User: How does this nanobody sit on its target, a chemotaxis phosphatase CheX-like domain-containing protein from Campylobacterales?

Target: MKEAVIQATENFCSTILCEVPQKASELGSYFYGSAIALIENEMEHTWYLFFEKKVLDEIALNLLFEENLCEEDLDDLLKEIANQIIGSAKVILEEKYPHNDYHLSVPEFMGNVATPFPIALQETQHYQIKNSTFVIAK

Starting design: EVQLVESGGGLVQPGGSLTLSCAASGFTLSDFYPAWYRQAPGKKRELVAGISVGGRIYYMDSVKGRFTISRDNAKNSVYLQMNSLRAEDTAVYYCAALGIGNVLILYWGQGTLVTVSS

Co-folded model of the target and the binder:
Amino acid sequence: MKEAVIQATENFCSTILCEVPQKASELGSYFYGSAIALIENEMEHTWYLFFEKKVLDEIALNLLFEENLCEEDLDDLLKEIANQIIGSAKVILEEKYPHNDYHLSVPEFMGNVATPFPIALQETQHYQIKNSTFVIAK
Amino acid sequence: EVQLVESGGGLVQPGGSLTLSCAASGFTLSDFYPAWYRQAPGKKRELVAGISVGGRIYYMDSVKGRFTISRDNAKNSVYLQMNSLRAEDTAVYYCAALGIGNVLILYWGQGTLVTVSS
Repeated sequence: MKEAVIQATENFCSTILCEVPQKASELGSYFYGSAIALIENEMEHTWYLFFEKKVLDEIALNLLFEENLCEEDLDDLLKEIANQIIGSAKVILEEKYPHNDYHLSVPEFMGNVATPFPIALQETQHYQIKNSTFVIAK
Repeated sequence: EVQLVESGGGLVQPGGSLTLSCAASGFTLSDFYPAWYRQAPGKKRELVAGISVGGRIYYMDSVKGRFTISRDNAKNSVYLQMNSLRAEDTAVYYCAALGIGNVLILYWGQGTLVTVSS
């Protein structure tokens, strides 16, 4: 599952931002968070997505052709990013394991969160785009 | 077969005007968010203008007031009116159509060259 999420993340960034994300050595302090569950054969895997505002601004520009989003619009944007990334991972998994049953939950907005994150995370990927960071984790 | 076909590029002097056209076939453009990108030699591709959901329009700062994006859904087409052209506008211009659904779909045209020189 992790490999599919990594591939989906890279595909999303290359498609929307024309950039392959790099591994981050240092994270920013403040993020906007979302959560979405990918259910594999009745087993729930909750994925968390945390983005610095500057990364969200770049995504909004290239995904929605919008700039200067208000906080309400960041809620909707972050949920859409979660759907696109984890939904793409689901498609990758369905192609690789055609006998498995996959479902997505409705994404949830977690608001503004600071590091250290308020949730225990086991499988974290720290990404950098330009000078800003985002985290995709289980 | 899905296609985006650009036309209207060419050589123009500084201060001149061009209209770029992009005709879509094999899909319904009104279900997509059309945009114009450009790429100058040795530079990264950049978003020039786009029409988002609800009909809101984006322009990059350097083209605001000079360029106008429009769409004609009945003709399945998108346009870029380019006025007061500058040498810095010299680039290959690409039509793009972004579909946002269960997965992202991004269609590209082959590009049309715009050269602004005296």

Reply: All structures and outcomes here are computed, not measured. Numbering runs sequentially along each chain. The binder's Tyr33, Ala35, Leu47, Ser52 and Tyr58 surround Phe65 in a target loop, while its Arg56 pairs with target Glu66. CDR3 lies against the target's helices, meeting Phe12, Thr15, Ile16, Leu63, Glu80 and Gln84. This design starts as the running best.

User: Up, down or flat: how does S52D+R56E+L104M affect binding?

Reply: Down, as predicted. CDR2's Ser52 and Arg56 originally hydrogen-bond and salt-bridge to target Glu66, so two acids may repel it. The variant's placement is uncertain, including how Met104 fits.

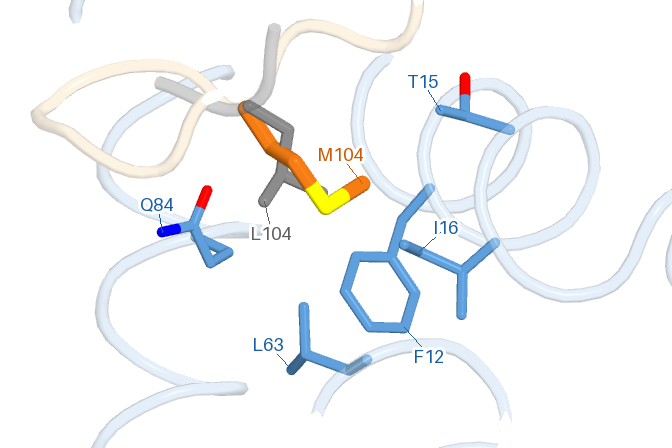
L104M beside target Phe12, Ile16, Leu63 and Gln84, with the old side chain gray, the new orange and target residues blue. Dashes in these pictures mark polar contacts in a single prediction; some don't hold up in repeat predictions, and the text doesn't count them.

User: What is your best estimate: does G101T+V103Q strengthen, weaken or preserve binding?

Reply: Weakens, by this estimate. In CDR3, Gly101's backbone bonds to target Gln84, while Val103 only grazes the surface. Threonine may strain that backbone, though no dependable pose shows it.

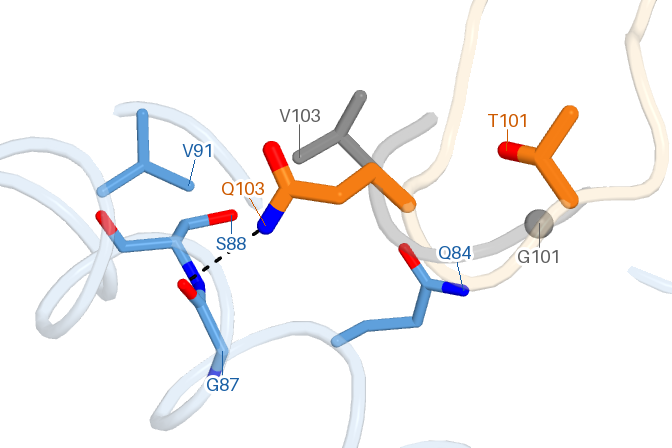
G101T+V103Q near target Gln84 and Val91.

User: Is the interaction likely to be reinforced by G50F+L98H+G101H?

Reply: No, it is predicted to suffer. Two binder glycines gain rings, and Leu98, which rests on target Leu63, turns polar. Crowding is plausible, but the new contacts are unresolved.

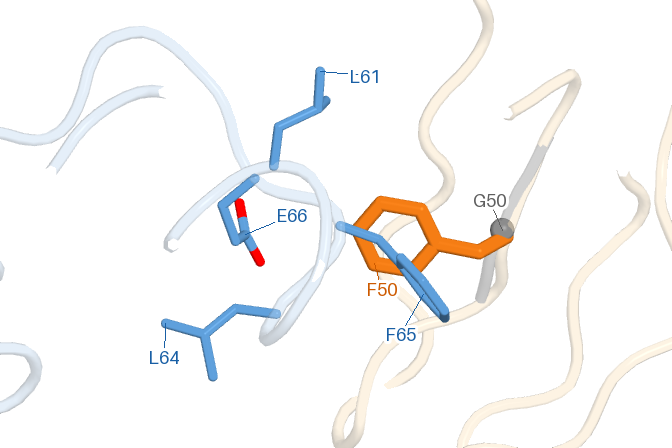
G50F laid onto the earlier pose, near target Leu61 and Phe65.

User: Does Y58L+L98I+L104S send binding up, down or flat?

Reply: Down, in the prediction, with no reliable placement. The binder's Leu104 normally covers target Phe12, Ile16 and Leu63. Serine probably leaves that greasy patch bare, though the other replacements may contribute.

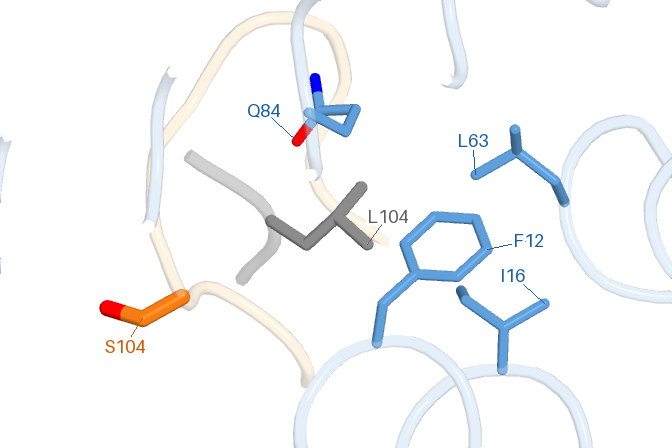
L104S laid onto the earlier pose, near target Phe12, Ile16 and Leu63.

User: Would Y58W+L104F strengthen, weaken or preserve binding?

Reply: Weaken, by this prediction. Both binder positions stay hydrophobic but grow, perhaps beyond the room available at the target's loop and helices. Where the rings settle is unclear.

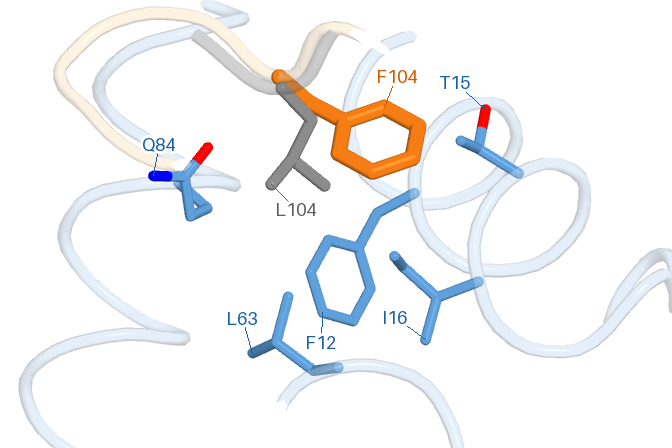
L104F laid onto the earlier pose, near target Phe12, Ile16 and Leu63.

User: Is Y33F+L98Y likely to reinforce the interaction?

Reply: No, it is expected to undermine it. The binder loses a hydroxyl beside target Phe65 and gains bulk beside target Leu63. Without a trustworthy pose, the cause stays open.

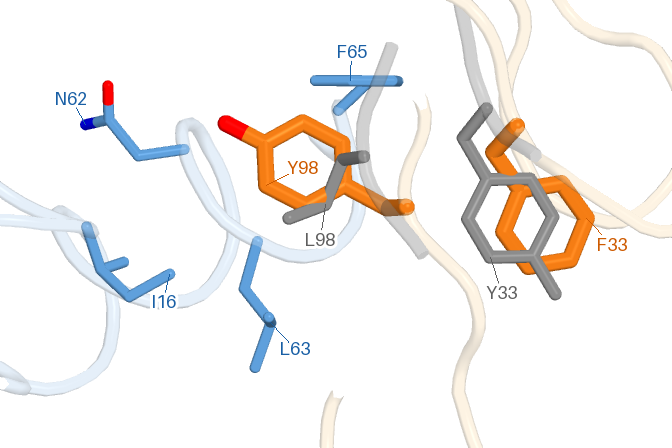
Y33F+L98Y near target Leu63 and Phe65.

User: Up, down or flat for I51L+R56Y+Y58L?

Reply: Predicted binding goes down. This CDR2 step removes the charge facing target Glu66 and the ring lying against target Leu61, Phe65 and Glu67. Either loss could matter, but the new arrangement is uncertain.

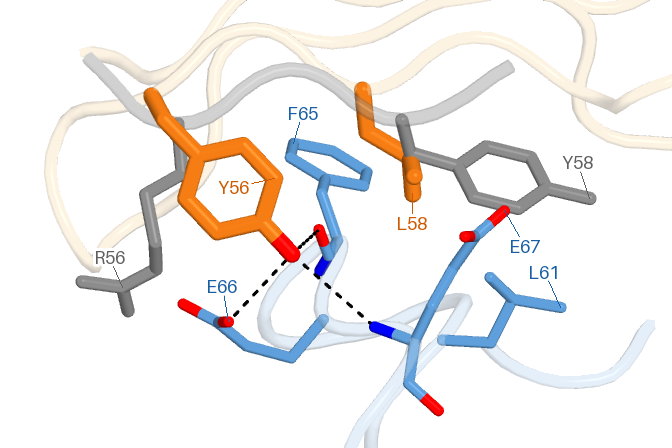
R56Y+Y58L near target Phe65, Glu66 and Glu67.

User: Does S52T+Y58R strengthen, weaken or preserve binding?

Reply: Weakens, by this estimate, with no firm pose. Arginine could pair with target Glu67 but may replace tyrosine's packing poorly, while threonine adds a branch near target Phe65.

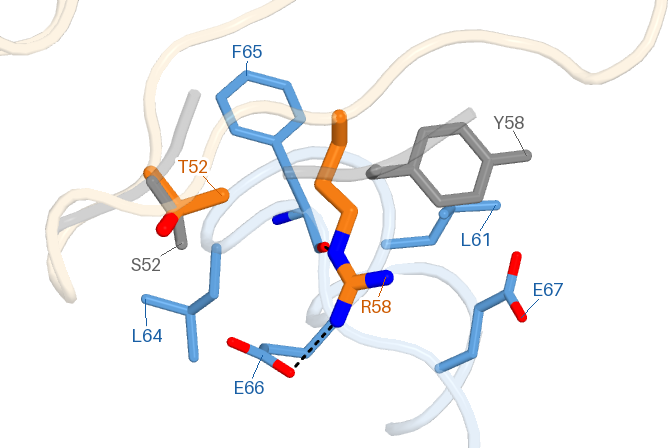
S52T+Y58R near target Phe65, Glu66 and Glu67.

User: Would Y58E+N102D reinforce the interaction?

Reply: No, the prediction is weaker. The binder's Asn102 hardly meets the target, whereas Glu58 swaps a packing ring for an acid near target Glu67. Repulsion is only an inference, as the geometry is unsettled.

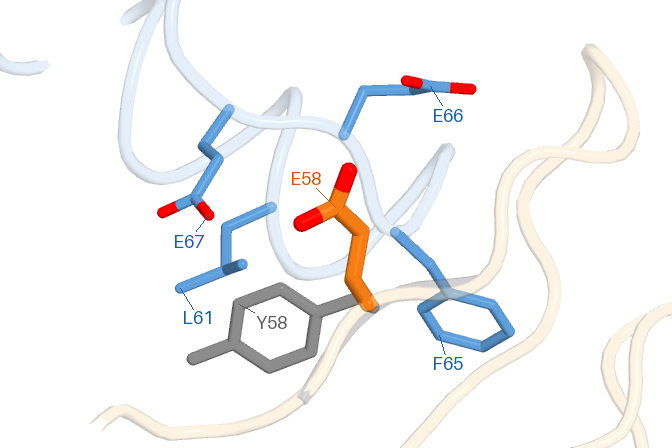
Y58E laid onto the earlier pose, near target Phe65 and Glu67.

User: Is binding up, down or flat with Y58N+V103L+L104T?

Reply: Down, as computed. The binder's Tyr58 and Leu104 both become smaller and more polar, probably thinning two packing sites, although the variant cannot be placed confidently.

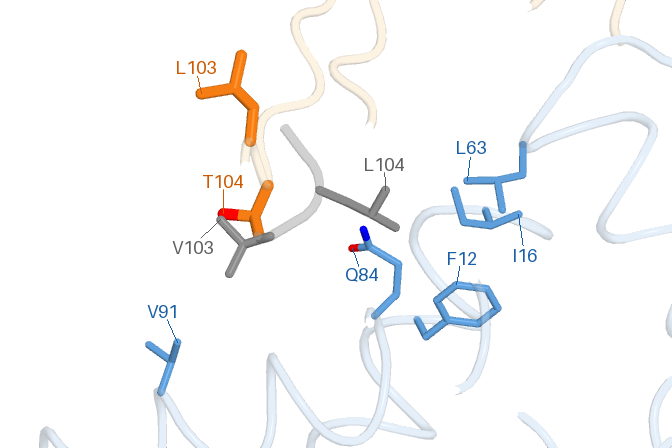
V103L+L104T laid onto the earlier pose, near target Phe12, Ile16 and Val91.

User: Your estimate for Y58R+I100L+N102P: stronger, weaker or preserved?

Reply: Weaker, by this estimate, so the start remains the running best. The binder loses Tyr58's ring and reshapes a side chain touching target Leu63 and Glu80, while proline restricts CDR3. No reliable structure separates these effects.

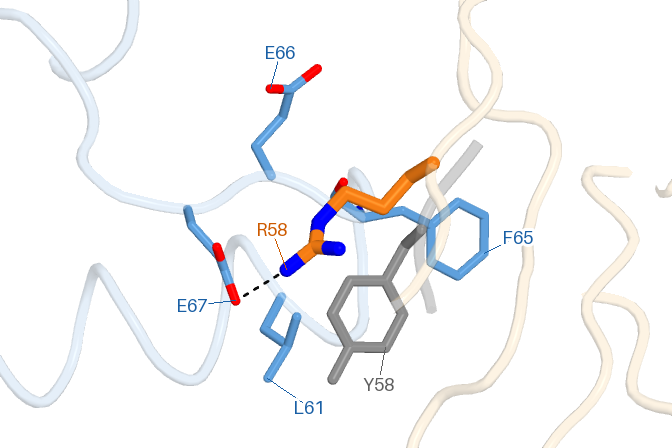
Y58R near target Leu61, Phe65 and Glu67.

User: Is the interaction likely to be reinforced by Y33R+P34V?

Reply: Yes, greatly, in the prediction, and this becomes the running best. In CDR1, Arg33 still leans on target Phe65 and adds a hydrogen bond to target Asn62's backbone. Val34, like the proline, scarcely touches the target.

The binder's Arg56 gains packing against target Phe65, while its Leu47, Ser52 and Leu98 each lose a contact. The new bond may help, but so may altered loop flexibility.

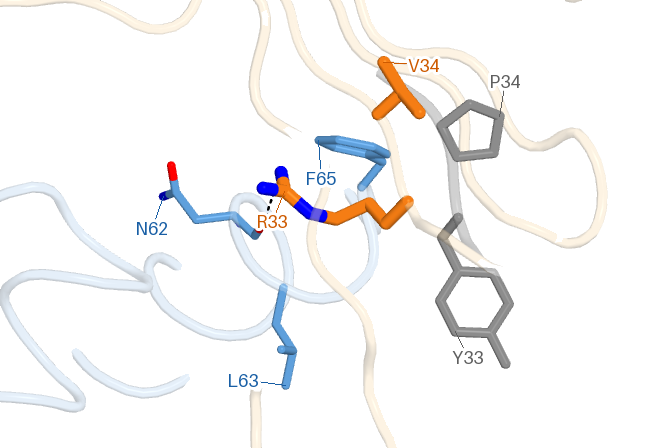
Y33R+P34V near target Asn62, Leu63 and Phe65.

User: From there, is R33Q+I100R+N102P up, down or flat?

Reply: Down, as modelled. The binder's Gln33 bonds to the backbone of target Asn62 and Leu63, and its Arg100 rests on Leu63 as isoleucine does. However, binder Asp61 approaches the like-charged target Glu67, and binder Arg56 loses packing against target Glu66. Those shifts, or proline's stiffness, may explain the drop.

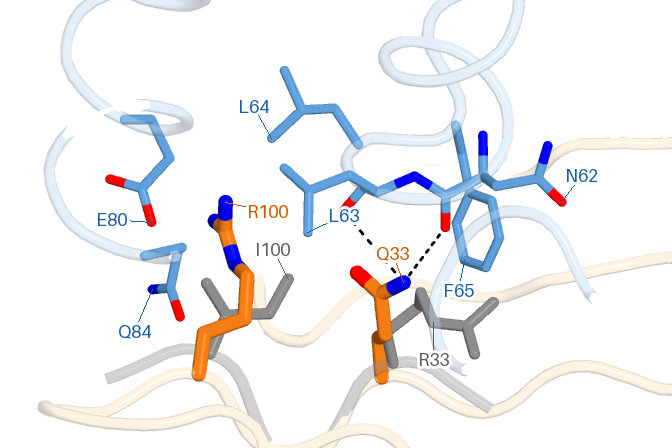
R33Q+I100R near target Asn62, Leu63 and Glu80.

User: Would R33Q+V34P+I100R strengthen, weaken or preserve binding?

Reply: Strengthen, by this estimate, making it the running best. The binder's Gln33 bonds to target Leu63's backbone in place of Asn62's, and its Arg100 keeps the Leu63 packing while forming a salt bridge with target Glu80. Binder Arg56 and Tyr58 gain hydrogen bonds to the target's Phe65 backbone and Glu67, respectively.

The previous step shares Gln33 and Arg100, so the difference between them lies in restoring Pro34, keeping Asn102, or both.

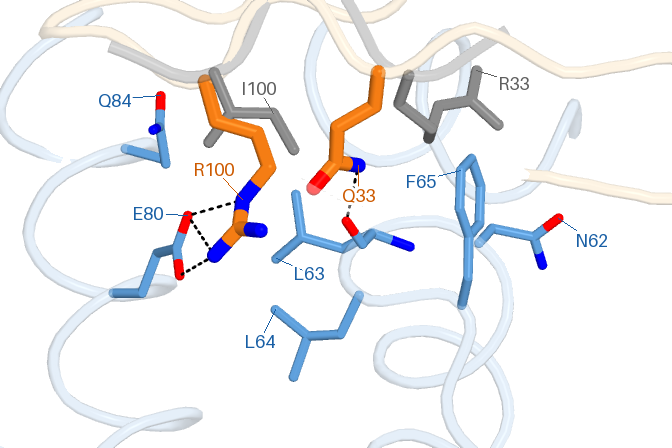
R33Q+I100R near target Leu63, Phe65 and Glu80.

User: Is Q33N+L106Q likely to reinforce the interaction?

Reply: No, it is predicted to be far weaker. The binder's Asn33 keeps the backbone bond, but its Arg56 and Tyr58 lose their added hydrogen bonds. Its Gln106 meets target Ile16, where leucine meets target Thr15. A shorter reach at 33 or polarity at 106 may shift the fit; neither is isolated.

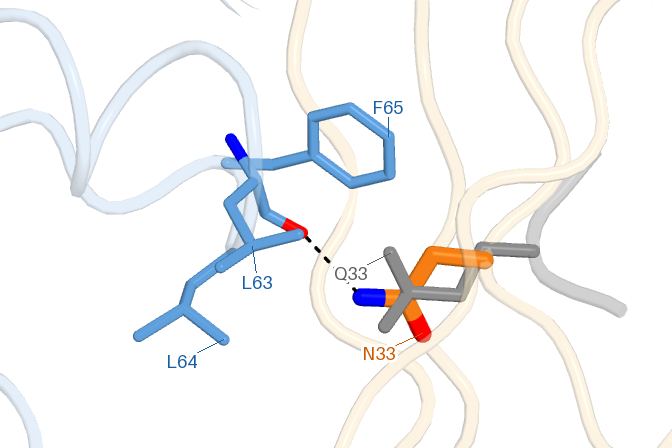
Q33N near target Leu63 and Phe65.

User: Up, down or flat with R100N+N102S?

Reply: Down, by prediction. The binder's Asn100 bonds to target Gln84 but gives up target Leu63 and Glu80, plausibly because it is short and neutral. Its Ser102 makes no lasting contact, and its Leu104 loses a backbone bond to target Gln84.

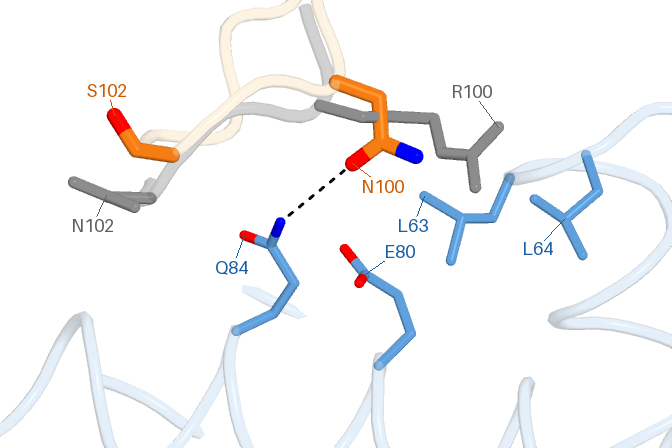
R100N+N102S near target Leu63, Glu80 and Gln84.

User: Which design ranks highest overall?

Reply: The one from the R33Q+V34P+I100R step, which amounts to Y33Q+I100R on the start. It ranks far above the start, with a moderately confident predicted interface.

Final design: EVQLVESGGGLVQPGGSLTLSCAASGFTLSDFQPAWYRQAPGKKRELVAGISVGGRIYYMDSVKGRFTISRDNAKNSVYLQMNSLRAEDTAVYYCAALGRGNVLILYWGQGTLVTVSS

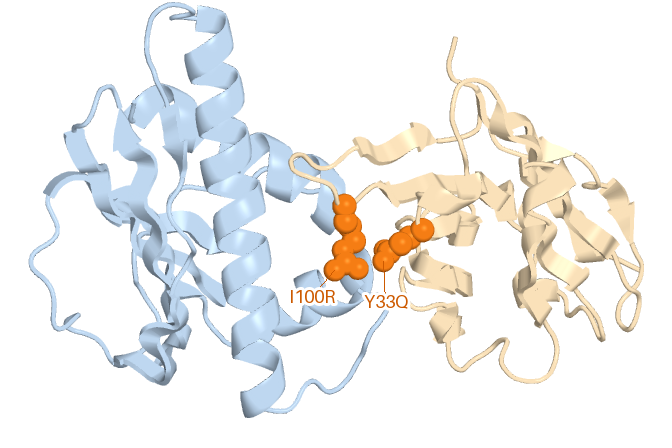
The final complex, with the target pale blue, the binder pale orange and Y33Q+I100R as orange spheres.

User: What does this target want from a binder?

Reply: At the target's loop, the predictions favor enclosing Phe65 with binder Gln33, Ala35, Leu47 and aromatic Tyr58, with Gln33 also hydrogen-bonding to the target's backbone. They favor positive binder residues opposite target acids: Arg56 at Glu66, Arg100 at Glu80 and framework Lys44 at Glu19, although target Lys130 lies close by. Along the helices, they favor binder leucines at 98, 104 and 106, with backbone bonds from Gly101 and Leu104 to target Gln84.

They disfavor variants that put acids near target Glu66 and Glu67, replace binder Tyr58, Gly101 or Leu104, or shorten its Gln33 or Arg100. Every step combines replacements, so these preferences for single positions remain inferences.